Researcher: The starting design is an 87-residue minibinder against a phosphotyrosine protein phosphatase I domain-containing protein from Bacillales.

The target sequence is: MNILFVCTGNTCRSPIAEALLKERHLNGVEVRSAGIYAMDGGNMSSNGQKVLENESIQFKHKSSALNEQIVDWADIILTMTASHKQAIIFAFPHAISKVYMYTEYVTPQAVHDVSDPYGGDLRTYEATYRELNVLTDELVKKLQGD

The starting binder is: QNFRLVKEINLGDKILRAYVGEDAYEIRVIEDGEEKFLTIKGRNIPNLEEAFSDNEIVGQLFNTEDPEEIKEYKEKIKEAIEEVKKQ

Here is the predicted structure of the unmutated complex.
């Protein structure tokens, strides 16, 4: 199963989500991330990298622009916001049946955007990490069955 | 794309340039002889404004995570977009 996380620039939220799911070492699950307006080859934000390091997660990341090839690779696309979901559907309408907001997919009773930590301090990034970690636990439950 | 330069803003150590193409807009930042840019397809002003309202995009383009610098650069990009709108 190929899972793609999408945010705007692929330097904050989606790389953290990717790292968290990869750290679960699920059999048969491949994980990638991309950005709607990403510049290829960019580094993860410094606070995002520090949050992962503080949790003893080693993760090498280079940002990737969302494109047809990675959209077609994905079995499921999980976006950080409603706006990201709509942008993907507009640009890649054939993907409509596999694009969800992260919370829509894992906690459909309480759908909301994952807030953007960029420009915030380390505590802001820690809050985003904790939110994504909870969503990762819910995703693992869903992927392993009812 | 036949990009035409429509605005240049000198920011000291960085130069901000805005371009209009046949079917795209491009914002480019030059620093120490290196260039970073983002191209918005379709000559779509709402998409151009949406992309550059984002802290992550502006931070990446200007190579900064400082919120005060990002806020300043957003204002400069807004100036450049106003010239793009006149085209």
């Amino acid at each position: 199963m190929n899972i793609l996380f999408v945010c705007t620039g692929n330097t904050c939220r989606s790389p953290i989500a990717e790292a968290l799911l990869k750290e679960r070492h699920l059999n048969g699950v491949e994980v990638r991330s991309a950005g709607i307006y990403a510049m290829d080859g960019g580094n993860m934000s410094s606070n995002g990298q520090k949050v992962l390091e503080n949790e003893s997660i080693q993760f090498k990341h280079k940002s990737s622009a969302l494109n047809e090839q990675i959209v077609d690779w994905a079995d499921i696309i999980l976006t950080m916001t409603a706006s990201h979901k709509q942008a993907i559907i507009f640009a890649f309408p054939h993907a409509i049946s596999k694009v969800y907001m992260y919370t829509e997919y894992v906690t459909p009773q309480a759908v909301h955007d994952v807030s953007d930590p960029y420009g915030g301090d380390l505590r802001t990034y820690e809050a985003t990490y904790r939110e994504l970690n909870v969503l990762t636990d819910e995703l693992v439950k869903k992927l392993q069955g009812d | 794309q036949n990009f035409r330069l429509v605005k240049e803003i000198n920011l000291g150590d960085k130069i901000l340039r805005a371009y209009v193409g046949e079917d795209a807009y491009e914002i480019r930042v030059i620093e120490d002889g290196e260039e970073k840019f983002l191209t918005i397809k379709g000559r779509n002003i709402p998409n151009l404004e949406e992309a550059f309202s984002d802290n992550e995009i502006v931070g990446q383009l200007f190579n900064t995570e400082d919120p005060e610098e990002i806020k300043e650069y957003k204002e400069k990009i807004k100036e450049a977009i106003e010239e793009v709108k006149k085209q």

How does it sit?

Modeller: Every structure and every effect on binding here is computed, not measured. Binder Glu56, on helix 2, reaches into the target loop from Gly9 to Cys12, hydrogen bonding to its backbone and to Thr11. Binder Leu38, Ile40, Ala51 and Ile57 gather around target Tyr37, while binder Gln60 and Leu61 rest on target Met39. Binder Glu65 hydrogen bonds to target Ser46, and several binder residues, including Asn55 and Ile70, lie against target Tyr118.

Researcher: Were the binder to carry I40F and E56Q, how would it fare against this parent sequence?

Modeller: Far worse, by prediction, so the parent sequence stays. Binder Ile40, on strand 4, normally touches target Tyr37, and Glu56 holds the target loop. The mutant cannot be placed reliably, so its contacts are unknown, and this pair alone cannot apportion the blame.

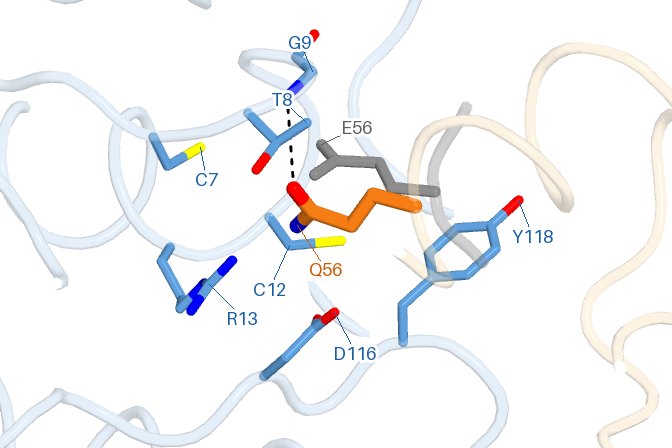
The E56Q site, with the old side chain gray, the new one orange and target residues, including Gly9, Cys12 and Arg13, blue. Here and below, any dashes link polar atoms that lie close in one sampled model; the text follows the consensus of the predictions, so the two can differ.

Researcher: Could you tell me whether N47A weakens or strengthens the grip?

Modeller: Neither, the predicted grip is essentially unchanged, and the mutation is not kept. Binder Asn47, on helix 1, only grazes target Tyr37, and alanine does the same, so there seems little to lose or gain.

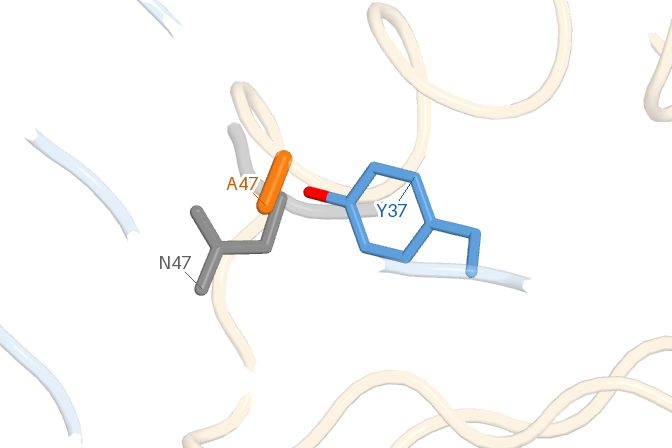
N47A beside target Tyr37.

Researcher: Should I expect E56Q alone to leave binding intact, or change it?

Modeller: Expect a change for the worse, so Glu56 stays. Again no dependable pose emerges. Glutamine has glutamate's reach without its charge, which suggests that the target loop's backbone amides prefer an anion, as phosphate-binding loops generally do. The earlier pair fares worse still, hinting that I40F adds its own cost.

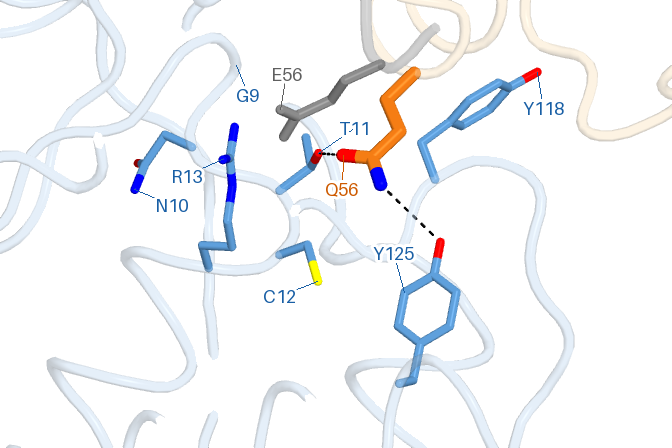
E56Q with target Gly9 through Arg13, Tyr118 and Tyr125.

Researcher: Does K36R make this a weaker binder?

Modeller: No, predicted binding is about the same, and the parent sequence stands. Neither lysine nor arginine at this strand 4 position keeps a lasting contact with the target.

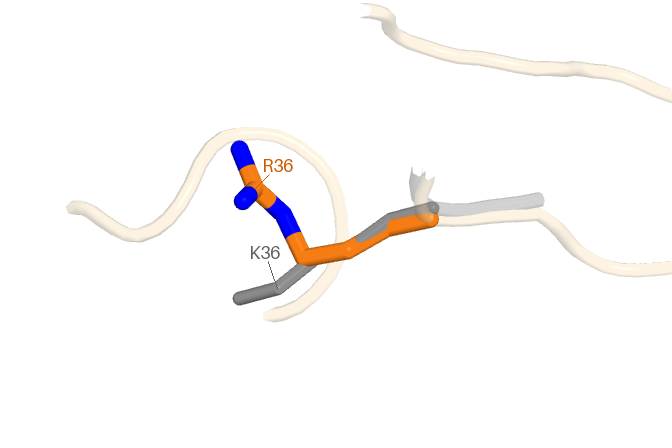
K36R, with no target residue near enough to be drawn.

Researcher: How would a mutant carrying N55S and P67M fare?

Modeller: Likely better than the parent sequence, and both mutations carry forward. On helix 2, binder Ser55 touches target Tyr118 as asparagine does. On helix 3, Pro67 only brushes target Gly119, whereas methionine lies against both Tyr118 and Gly119. That added packing may help, though neither mutation is isolated. Elsewhere, binder Asp54 loses its hydrogen bond to target Thr8, and binder Glu56 loses its bond to the target's Cys12 backbone but is no longer close to the negative target Asp116.

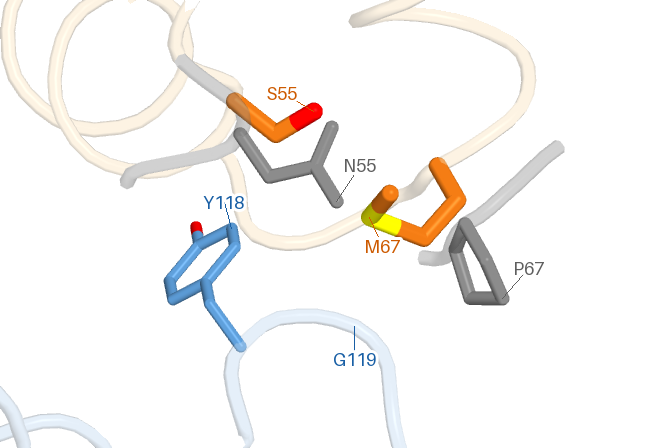
N55S and P67M with target Tyr118 and Gly119.

Researcher: Does D54S weaken or strengthen the grip?

Modeller: It strengthens the predicted grip and joins the parent sequence. Binder Asp54, in a loop, touches target Thr8 but sits near the like charge of target Asp116. Serine hardly reaches Thr8, so relief from repulsion probably outweighs the lost contact.

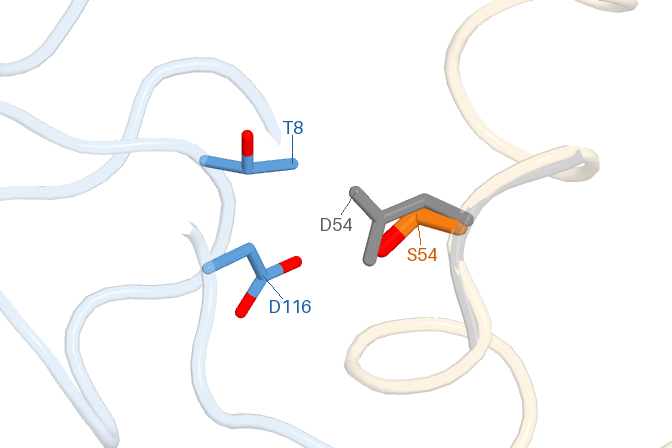
D54S with target Thr8 and Asp116.

Researcher: Should I expect I57V to leave binding intact?

Modeller: Expect a change for the better, and Val57 carries forward. Binder Ile57, on helix 2, touches target Thr8 and Tyr37, while valine, one carbon smaller, keeps only Tyr37. It may fit more easily beside the target loop, but the contacts alone do not explain the gain.

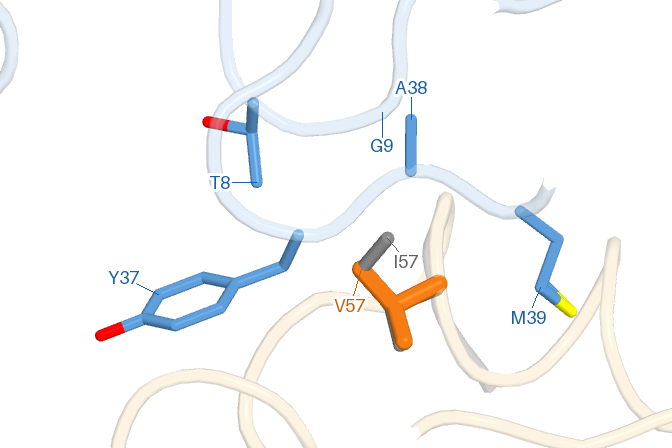
I57V with target Thr8, Gly9, Tyr37, Ala38 and Met39.

Researcher: Do L38Y and S55V make it a weaker binder?

Modeller: Yes, far weaker in the prediction, so neither is kept. Binder Leu38, on strand 4, touches target Tyr37, and tyrosine extends that to Ala38 and Met39. Binder Val55 still meets target Tyr118. But amid other shifts, binder Glu56, Val57 and Gln60 lose their packing against target Thr11, Tyr37 and Met39, respectively. Either the larger ring or the branched valine could be displacing helix 2.

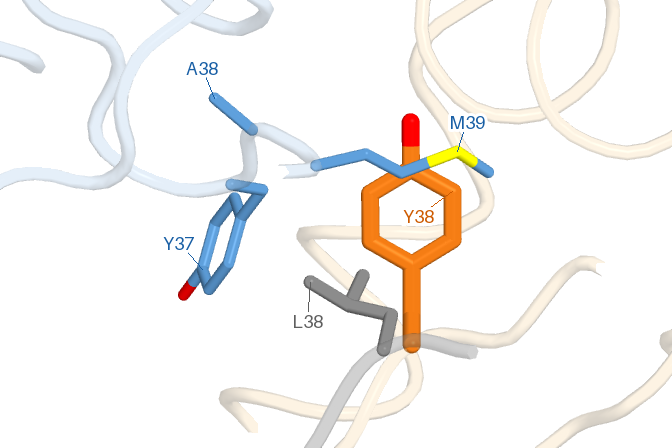
L38Y with target Tyr37, Ala38 and Met39.

Researcher: Were the binder to carry E65D, how would it fare?

Modeller: Likely far worse than the parent sequence, which stays. From its loop, binder Glu65 hydrogen bonds to both the backbone and side chain of target Ser46. Aspartate holds no stable contact, and binder Met67 and Ile70 come away from target Tyr118. Since the charge is unchanged, the shorter reach is the probable cause.

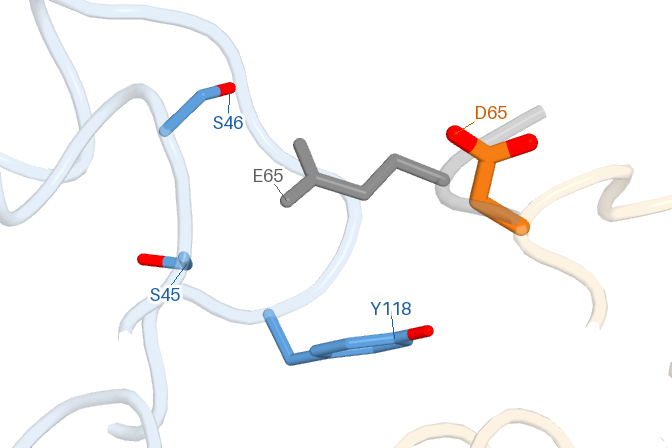
E65D with target Ser45, Ser46 and Tyr118.

Researcher: Could you tell me whether A51W weakens or strengthens the grip?

Modeller: It greatly weakens the predicted grip, so Ala51 stays. Both side chains touch target Tyr37 from helix 1. With tryptophan, however, binder Glu50 loses the hydrogen bond and packing it has with Tyr37 in the parent sequence, and binder Met67 leaves target Tyr118. New contacts with target Met39 and Phe90 suggest that the bulk tilts the binder.

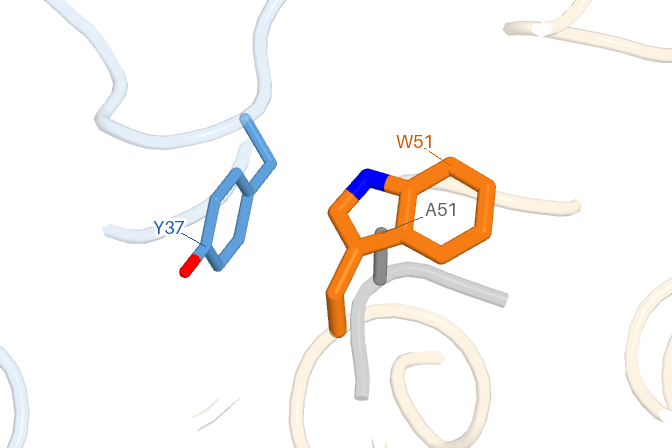
A51W beside target Tyr37.

Researcher: Should I expect E50Y to leave binding intact, or change it?

Modeller: Expect a change for the worse, so it is dropped. Binder Glu50, on helix 1, both touches target Tyr37 and hydrogen bonds to it. Tyrosine keeps only the packing, which suggests that the target's hydroxyl benefits from a carboxylate partner.

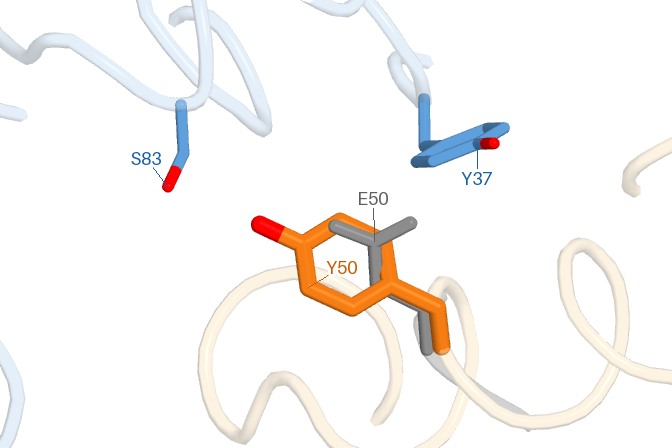
E50Y with target Tyr37 and Ser83.

Researcher: Does S55A make it a weaker binder?

Modeller: No, modelled binding is essentially unchanged, and Ser55 stays. Both residues lie against target Tyr118, so the serine hydroxyl appears dispensable. Binder Thr64 gains a backbone hydrogen bond to Tyr118, while binder Glu56 comes close to target Asp116, changes that may offset each other.

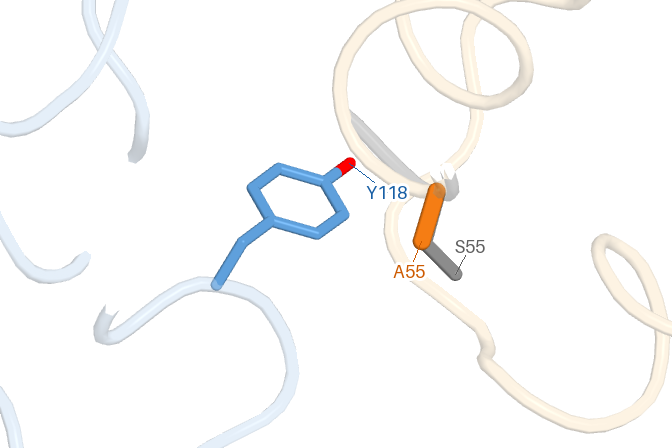
S55A beside target Tyr118.

Researcher: How would a mutant with G59W and Q60W fare?

Modeller: Likely far worse, leaving the parent sequence in place. On helix 2, binder Gly59 skims target Tyr118 and Gln60 rests on target Met39. The mutant has no trustworthy placement. Two large rings may not fit on this face, but their effects cannot be separated.

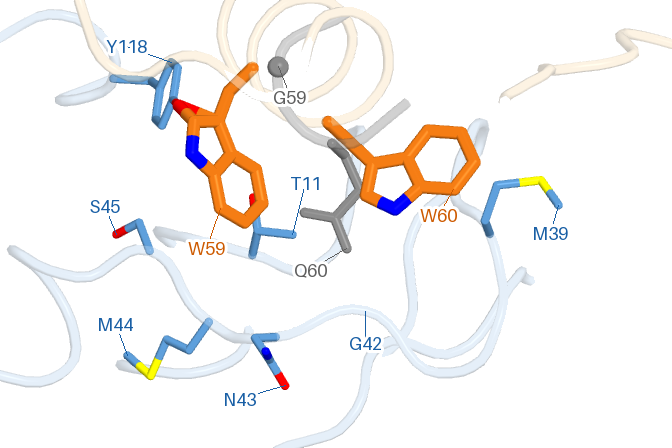
G59W and Q60W with target residues including Thr11, Met39, Ser45 and Tyr118.

Researcher: Does E65Y weaken or strengthen the grip?

Modeller: It sharply weakens the computed grip and is not kept. Binder Tyr65 retains the hydrogen bond to the backbone of target Ser46 and touches target Tyr118, but loses the bond to the Ser46 side chain. Binder Ser55, Glu56 and Gln60 also lose some packing. Reach alone seems insufficient without glutamate's compact, charged tip.

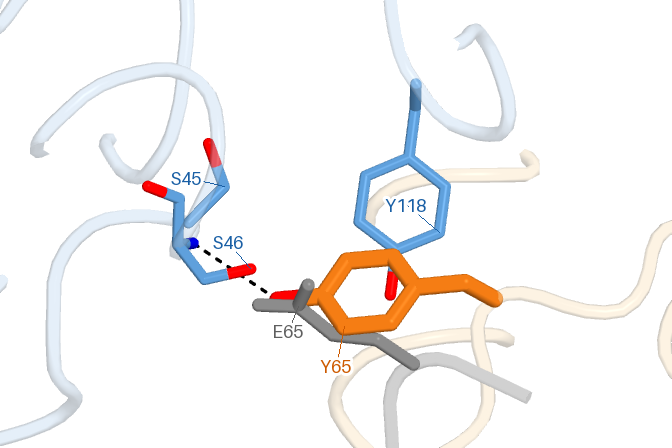
E65Y with target Ser45, Ser46 and Tyr118.

Researcher: Should I expect A51Y with S55V to leave binding intact?

Modeller: Expect a large change for the worse, so neither carries forward. Binder Ala51 and Ser55 normally meet target Tyr37 and Tyr118, respectively, but the mutant's pose is too uncertain to read. Crowding at position 51 would agree with A51W, although valine may contribute too.

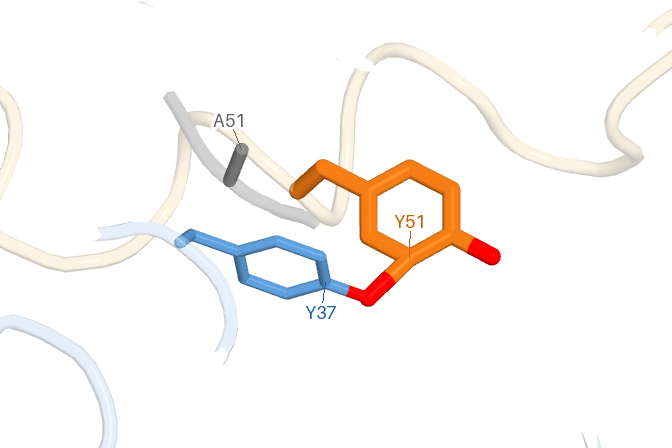
A51Y beside target Tyr37.

Researcher: Does G59M make it a weaker binder?

Modeller: Yes, it is predicted to be much weaker, so Gly59 stays. Where glycine skims target Tyr118, methionine only grazes target Thr11 and Ser45. Binder Glu50 loses its hold on target Tyr37, and binder Glu56 loses packing against target Thr11, despite regaining a bond to the Cys12 backbone. A long side chain here probably changes how helix 2 seats.

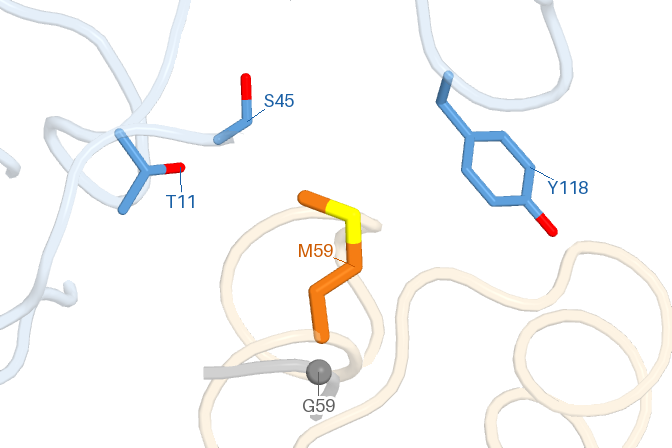
G59M with target Thr11, Ser45 and Tyr118.

Researcher: Were the binder to carry L61F and E65N, how would it fare?

Modeller: Likely far worse than the parent sequence, so both are dropped. Binder Phe61, on helix 2, touches target Met39 as leucine does, but Asn65 loses both bonds to target Ser46. Among other shifts, binder Glu50 loses its bond to target Tyr37. Asparagine is short like aspartate, which makes it a plausible cause, but L61F is not cleared.

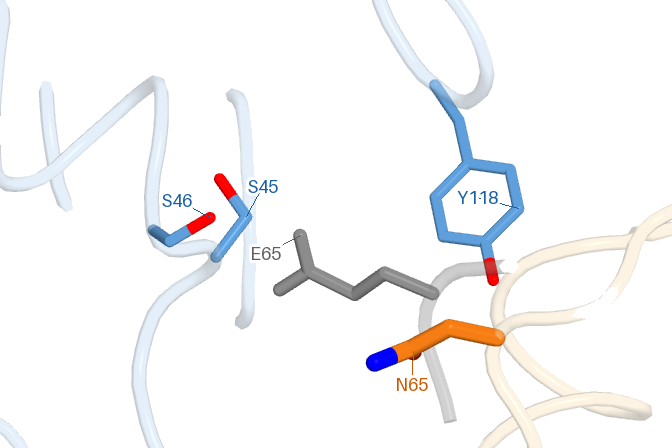
E65N with target Ser45, Ser46 and Tyr118.

Researcher: Could you tell me whether I40Y weakens or strengthens the grip?

Modeller: It weakens the predicted grip, so Ile40 stays. Tyrosine still touches target Tyr37, but neighbouring binder Leu38 shifts from that ring to target Met39. An aromatic side chain may crowd this cluster, consistent with the apparent cost of I40F.

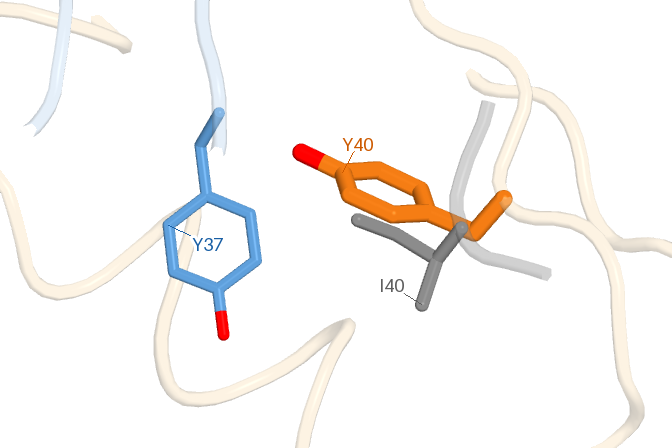
I40Y beside target Tyr37.

Researcher: Which design ranks best overall?

Modeller: The mutant carrying D54S, N55S, I57V and P67M. It is predicted to bind far better than the start, with a confidently modelled interface.

Its sequence is: QNFRLVKEINLGDKILRAYVGEDAYEIRVIEDGEEKFLTIKGRNIPNLEEAFSSSEVVGQLFNTEDMEEIKEYKEKIKEAIEEVKKQ

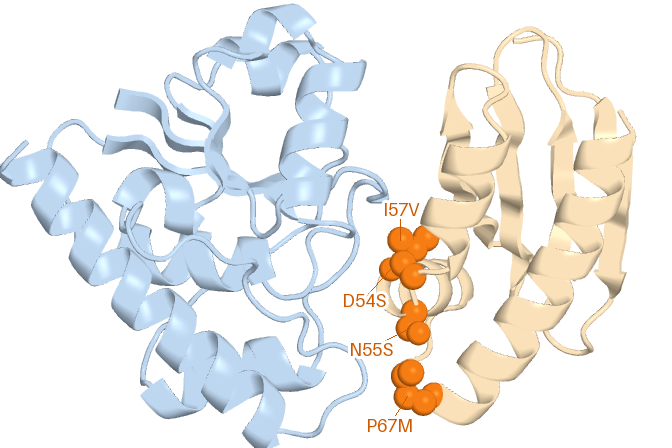
The whole final complex, with the target pale blue, the binder pale orange and side chains that differ from the start as orange spheres.

Researcher: What does this target want from a binder?

Modeller: The predictions favor three binder glutamates: Glu56 in the target loop from Gly9 to Cys12, Glu65 reaching target Ser46, and Glu50 bonding to target Tyr37. Placement of the charge appears to matter, since neutral serine is preferred to aspartate at binder position 54, near target Asp116.

Around those anchors, they favor modest aliphatic side chains, with binder Leu38, Ile40, Ala51 and Val57 against target Tyr37, and binder Leu61 joining Gln60 on target Met39. Target Tyr118 suits serine or alanine at binder position 55, alongside the hydrophobic Met67 and Ile70, though the support for methionine comes only from a paired mutation.

They argue against neutralizing binder Glu56, shortening Glu65, putting a long side chain at position 59, or placing aromatic rings at positions 40, 50, 51 or 65. On this surface, added bulk often makes new contacts while disturbing existing ones, and predicted binding falls.